Side-chain substitutions in a nanobody against murein peptide ligase

The target was murein peptide ligase (UDP-N-acetylmuramate:L-alanyl-gamma-D-glutamyl-meso-diaminopimelate ligase) from Gammaproteobacteria.

Target sequence: MHIHILGICGTFMGSLAILARAKGHKVTGSDANVYPPMSTLLENQGIELIEGYDPQQLEPAPDMVIIGNAMTRGNPCVEAVLEKGLPYTSGHNVT

Starting nanobody, numbered sequentially: QWQLVESGGGLVQAGGSLRLSCTASGFTGEIYLMGWYRQTAGNEREWVALISSDGEISYADSVKGRFTISRDNAKNTVYLQMNSLKPEDTAVYYCTAVEVYYDYTADVYWGQGTPVTVSS

Backbone model:
């Protein structure tokens, strides 16, 4: 299935992305800060990265969105996930 | 040679508690992430609880408030304290680890699995 991760370049979220990729999922993600070493690590694992939170990255809709723990309401992609009713999960409530 | 050794599973009545443990040994890189997934028959493994090397923790919504993940820094061991267990928690619980090497490659490891059965 296609999993898209918002805030993918942190240690936790990046590692989760690698885990999901190893399970055979298609993994994509975005972060405000896409640069080495984490970007290199993720790309080496076949994970596509987008810099920034343009909601167009959710088209076509992923099967699941993982919202990183640092993400908050007001983020354009977080708002689009909620507005479209896309399936998502988070370690923190998106409140 | 690396190993992930799991223990602590078994049969328990609803409302009871279990503590799972997983010890990692033989790794040469940095373990960025450890934690637990679980699997029921006919389904894919699902997230339960994860802890990263910088101490960030996340839980699946279905276990928040009931399960606690922790680690023992000296023993390279993670624990899952499972309280207020429900029949829906019945699954095989798998320890997982993400190891990252200095050349920016990574490997993902899984334990053998430990069965947990929660009777009603």
């Amino acid at each position: 299935m296609h999993i898209h991760i918002l805030g993918i370049c942190g240690t936790f979220m990046g590692s989760l992305a690698i885990l999901a990729r190893a399970k055979g999922h298609k993994v994509t993600g975005s972060d405000a800060n896409v640069y080495p070493p984490m970007s290199t690590l993720l790309e080496n694992q076949g994970i596509e990265l987008i810099e920034g939170y343009d909601p167009q990255q959710l088209e076509p809709a992923p099967d699941m969105v993982i919202i990183g723990n640092a993400m908050t309401r007001g983020n354009p992609c977080v708002e689009a996930v909620l507005e479209k009713g896309l399936p998502y999960t988070s370690g923190h409530n998106v409140t | 040679q690396w190993q992930l050794v799991e223990s602590g599973g078994g049969l328990v009545q609803a409302g009871g508690s279990l503590r799972l443990s997983c010890t990692a040994s033989g790794f040469t890189g940095e373990i960025y992430l450890m934690g637990w997934y679980r699997q029921t028959a006919g389904n894919e493994r699902e997230w339960v609880a994860l802890i990263s090397s910088d101490g960030e923790i996340s839980y699946a919504d279905s276990v928040k408030g009931r399960f606690t993940i922790s680690r023992d820094n000296a023993k390279n061991t993670v624990y899952l304290q499972m309280n207020s267990l429900k029949p829906e928690d019945t699954a095989v619980y798998y320890c997982t680890a993400v190891e990252v090497y200095y050349d920016y490659t990574a490997d993902v490891y899984w334990g053998q699995g430990t069965p947990v059965t929660v009777s009603s």

All structures and binding effects described here were predicted by computation, not measured.

The first step, V98I, enlarged a CDR3 valine that rested against target I18 and L19. The variant was predicted to perform worse than the starting design. Isoleucine also reached target S15, but binder A106 and V108 lost target I18, and binder D54 lost target T11. The extra bulk may have nudged the nanobody out of register.

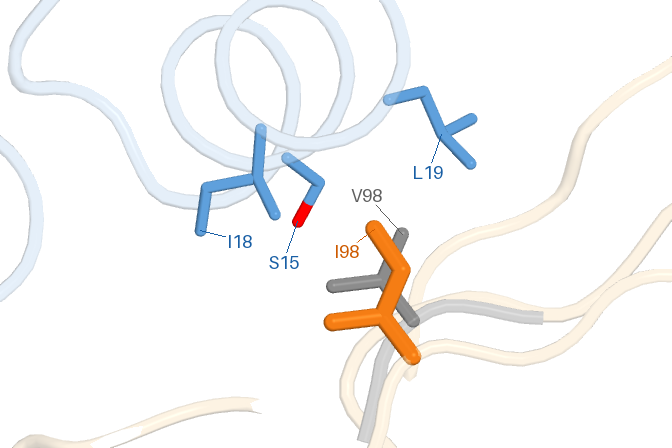
V98I, with the old side chain gray, the new one orange, and target S15, I18 and L19 blue. Only one of the repeated predictions is pictured each time, with dashes for its possible hydrogen bonds; the text counts only contacts that most of the models share.

Next, E30P replaced a CDR1 glutamate that had no lasting contact with the target. Predicted complex formation seemed essentially unaffected, so the starting design remained the current lead. Proline made no stable contact either, suggesting that this position mattered little to the interface.

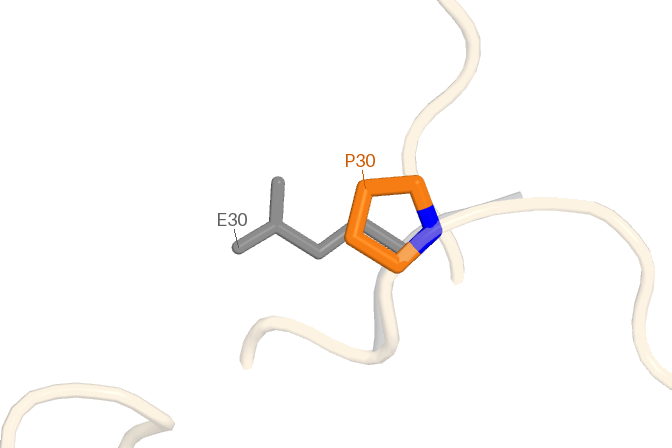
E30P, with no target residue near enough to draw.

A106Y put an aromatic ring in place of a CDR3 alanine lying against target I18. Calculations indicated that it strongly disfavored complex formation. The variant could not be placed reliably on the target, probably because tyrosine did not fit where a methyl group had met the helix.

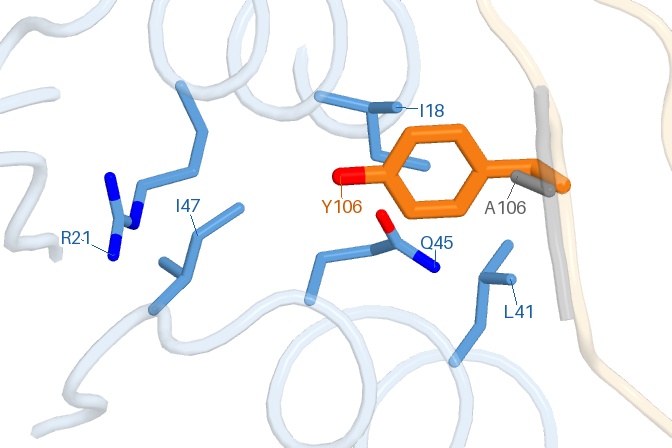
A106Y overlaid on the earlier pose, with target I18, R21, L41, Q45 and I47.

L50I and S58A changed two CDR2 residues that both leaned on target F12. Predicted binding deteriorated. Both kept F12, with binder I50 adding target L16 and binder A58 adding target H92, while binder D61 reached target T95. However, binder L33 lost target F12 and binder D54 lost target T11. The new contacts apparently did not compensate, though neither substitution could be blamed individually.

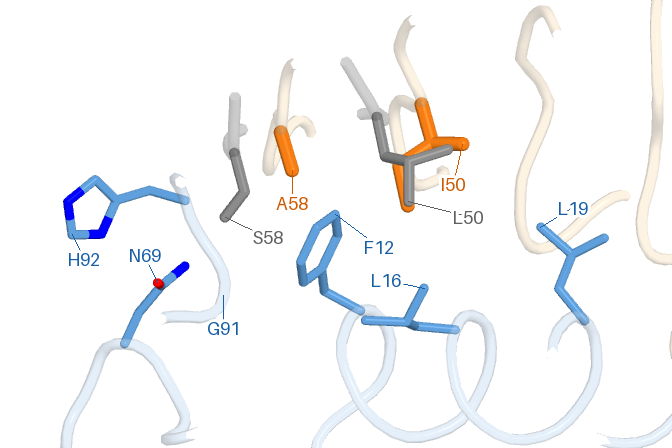
L50I and S58A with target F12, L16, L19, N69, G91 and H92.

D103N neutralized a CDR3 aspartate that only grazed target N44. The variant performed better than the current lead in the predictions and was carried forward. Asparagine grazed N44 just as lightly, so contacts did not explain the gain; removing the negative charge may have helped.

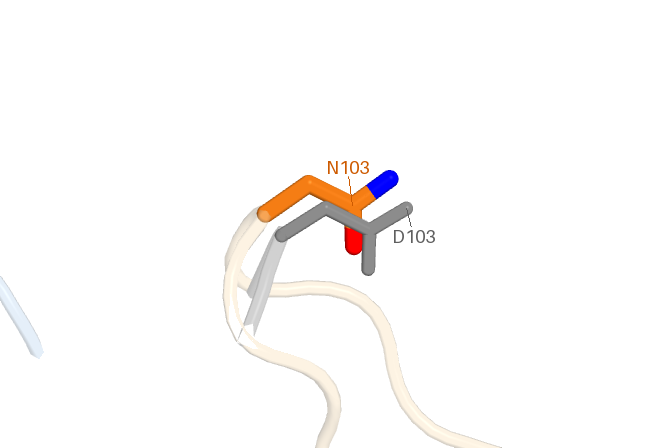
D103N, with no target residue near enough to draw.

The next step paired Y32I in CDR1 with V98I in CDR3, where the old residues touched target T11 and I18, respectively. Relative to the current lead, the pair seemed to disfavor the modelled complex. Binder I98 spanned target S15, I18 and L19, but binder I32 only brushed T11 and its surroundings. Among other shifts, binder S58 gained a hydrogen bond to the target G91 backbone and binder V108 lost target I18. Removing the ring may have loosened the packing, although V98I had already been unfavorable alone.

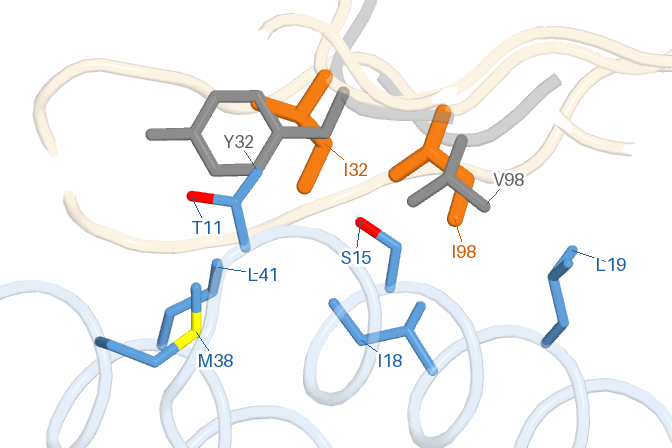
Y32I and V98I with target T11, S15, I18, L19, M38 and L41.

E56L was then combined with A106Y. The CDR2 glutamate had touched target F12 and hydrogen-bonded to target N69, while the alanine sat against target I18. The calculations strongly disfavored this complex and gave no trustworthy binding geometry. Leucine could not supply that side-chain hydrogen bond, but the tyrosine alone may have accounted for the result.

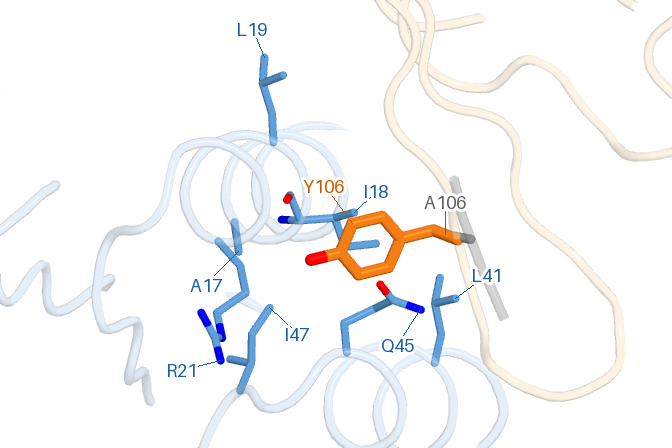
A106Y overlaid on the earlier pose, with target A17, I18, L19, R21, L41, Q45 and I47.

E56G, V100T and A106V altered those same two positions along with a CDR3 valine resting on target L41. Predicted binding deteriorated sharply, and no dependable pose emerged. Deleting the glutamate side chain, setting a hydroxyl against leucine and crowding target I18 were all plausible causes, but could not be separated.

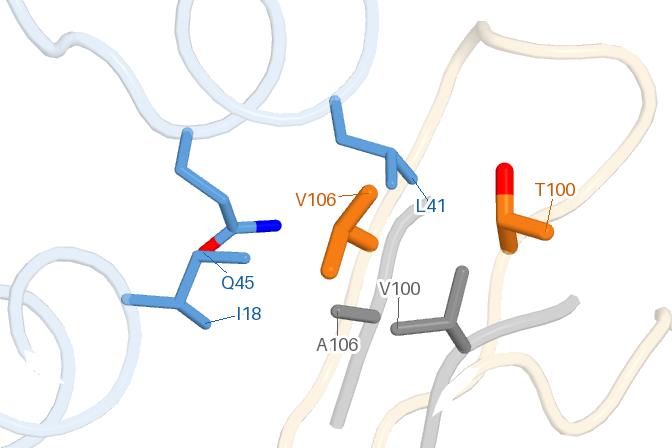
A106V and V100T with target I18, L41 and Q45.

Y104F, T105N and A106M changed consecutive CDR3 residues. The tyrosine had lain against target P37, T40 and L41, with a backbone hydrogen bond to N44; the threonine skimmed target L41, N44 and Q45; and the alanine met target I18. The variant was predicted to perform far worse than the current lead, and its placement was uncertain. Enlargement of binder position 106 was again the suspect, though it was not isolated here.

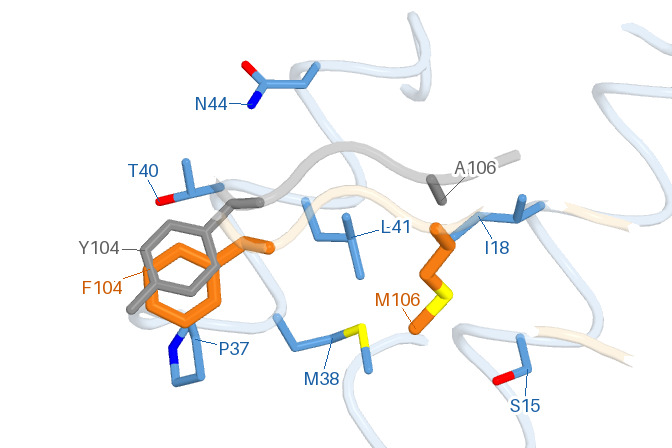
Y104F and A106M with target S15, I18, P37, M38, T40, L41 and N44.

I57W enlarged a CDR2 residue at the edge of target F12. It seemed to leave predicted complex formation unaffected, and the current lead stood. Tryptophan settled against target H92, a loop contact that apparently added little.

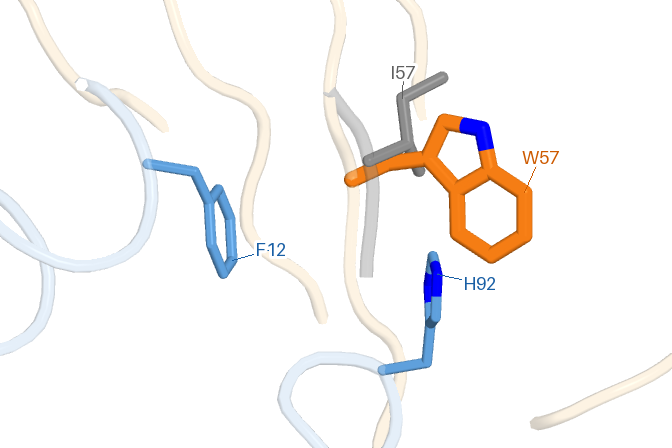
I57W with target F12 and H92.

I57W was next joined by S53I and S58D in CDR2. Binder S53 and I57 had brushed target T11 and F12, respectively, while binder S58 pressed against F12. Calculations indicated that the trio favored complex formation, and it became the current lead. Binder I53 still only brushed target T11, the tryptophan skimmed target F12 and N69, and the aspartate kept F12, while binder E56 lost its packing against N69. These contacts offered no clear explanation. Since I57W alone had been neutral, the gain probably needed at least one of its companions.

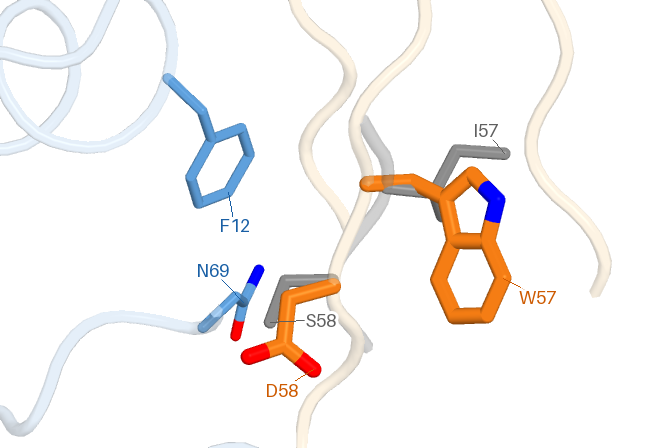
S58D and I57W with target F12 and N69.

T105M lengthened the CDR3 residue that skimmed target L41, N44 and Q45. Predicted binding held steady, and the substitution was not kept. Methionine made firmer contact with N44, but a nonpolar chain against a polar amide presumably earned little.

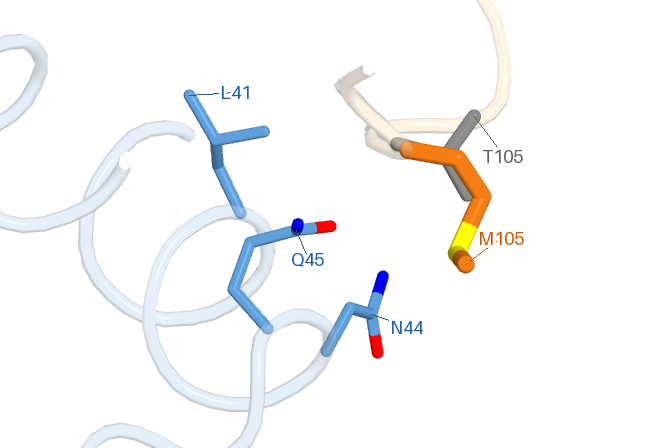
T105M with target L41, N44 and Q45.

S52G, I53S and D58A trimmed CDR2, where positions 52 and 58 contacted target F12 and position 53 grazed target T11. The variant was predicted to perform worse than the current lead. Glycine scarcely reached F12, whereas the serine and alanine kept their predecessors' contacts. Binder Y32 gained target S15, and binder D54 lost target T11. Thinner packing around F12 or a more flexible loop could have been responsible.

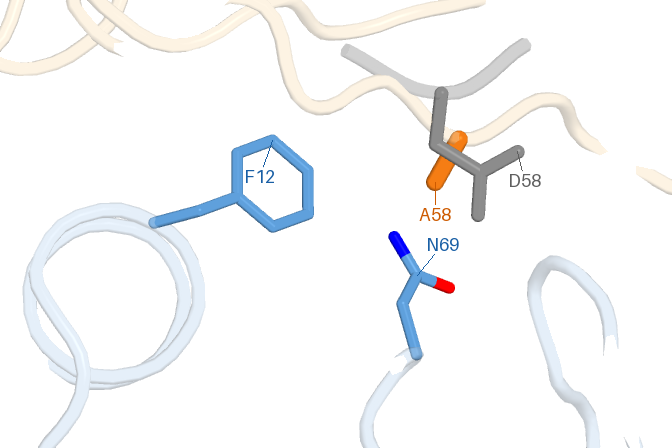
D58A with target F12 and N69.

Y32L and L33P changed CDR1, where the tyrosine touched target T11 and the leucine touched target F12 and S15. Relative to the current lead, they appeared to disfavor the modelled complex strongly. Binder L32 made only glancing contacts, and the proline kept S15 but lost F12. Despite some new packing elsewhere, binder A106 and V108 came off target I18. Proline may have distorted the backbone as well as uncovering F12, but it was not tested alone.

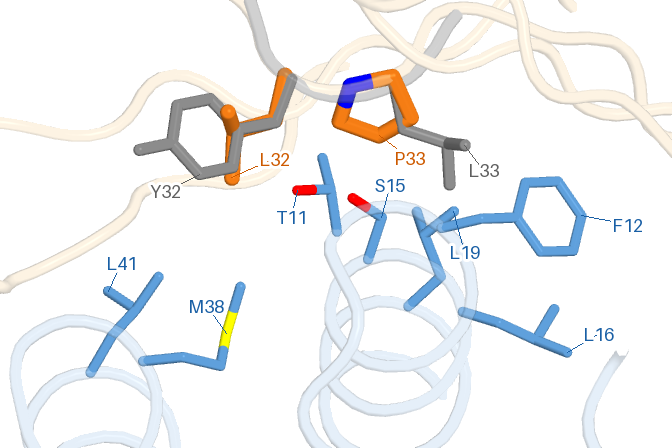
Y32L and L33P with target T11, F12, S15, L16, L19, M38 and L41.

L50D in CDR2 came with N103D and Y104W in CDR3. The leucine had contacted target F12 and L19, the asparagine grazed target N44, and the tyrosine lay on target P37 and T40 with a backbone hydrogen bond to N44. Calculations indicated that the set disfavored complex formation. Tryptophan kept the tyrosine's contacts and added target L41, but binder D50 lost target L19. Among other shifts, binder framework residues Y37 and W110 lost target K23 and L19, respectively. A carboxylate on a hydrophobic surface was a likely cost, as was reversing D103N.

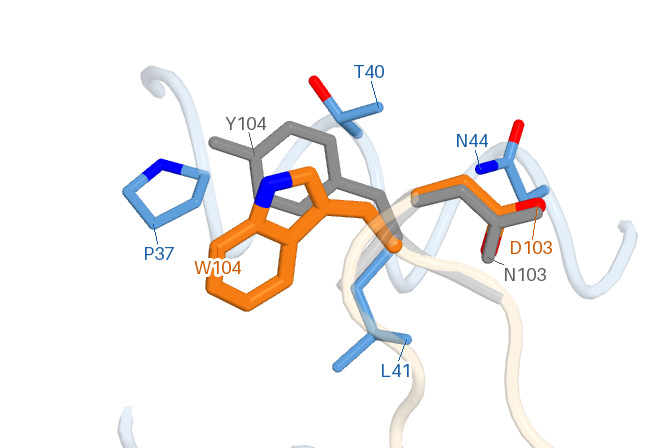
Y104W and N103D with target P37, T40, L41 and N44.

I31L, at a CDR1 position without stable target contact, was paired with V98I, at the CDR3 valine touching target I18. Predicted binding improved, and both were kept. Binder L31 made no lasting contact, while binder I98 again spanned target S15, I18 and L19. Binder Y32 gained target L41 and binder Y37 traded target K23 for a hydrogen bond to target T95, although binder V108 and W110 lost some packing. Because the earlier V98I variants had fared worse, its fit probably depended on I31L or the intervening substitutions.

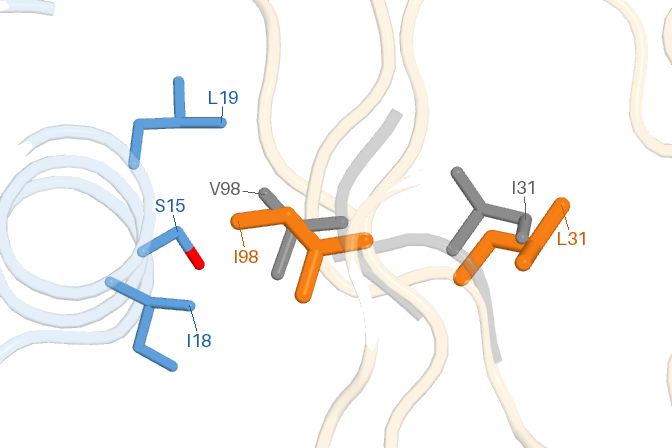
V98I and I31L with target S15, I18 and L19.

This last variant was the best overall, carrying I31L, S53I, I57W, S58D, V98I and D103N. It was predicted to bind far better than the starting nanobody, with a confidently modelled interface.

Final sequence: QWQLVESGGGLVQAGGSLRLSCTASGFTGELYLMGWYRQTAGNEREWVALISIDGEWDYADSVKGRFTISRDNAKNTVYLQMNSLKPEDTAVYYCTAIEVYYNYTADVYWGQGTPVTVSS

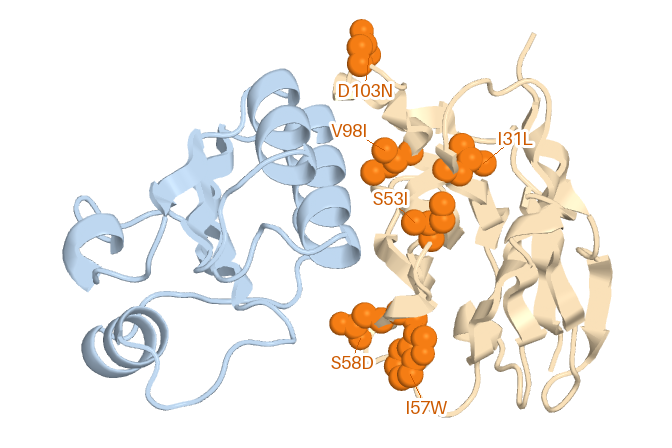
The final complex, with the target pale blue, the binder pale orange and side chains that differ from the start as orange spheres.

Overall, the predictions favored a binder that surrounded target F12, using L33, L50, S52, E56 and D58, and covered target I18, L19 and A22 with aliphatic side chains at 98 and 108. Binder V100 and the aromatic Y32 and Y104 covered target L41. Backbone hydrogen bonds joined binder 104 and 106 to target N44 and Q45, while framework Y37, E44 and W47 added a hydrogen bond, a salt bridge and aromatic packing, respectively.

On the binder, the predictions preferred asparagine to aspartate at 103 and a small alanine at 106, where every variant with something larger fared far worse. Isoleucine at 98 was favored only in one combination. They disfavored combinations that removed the ring at 32, put proline at 33 or a charge at 50, or trimmed the side chains around target F12. Preserving that close fit appeared to matter more than adding contacts at its edges.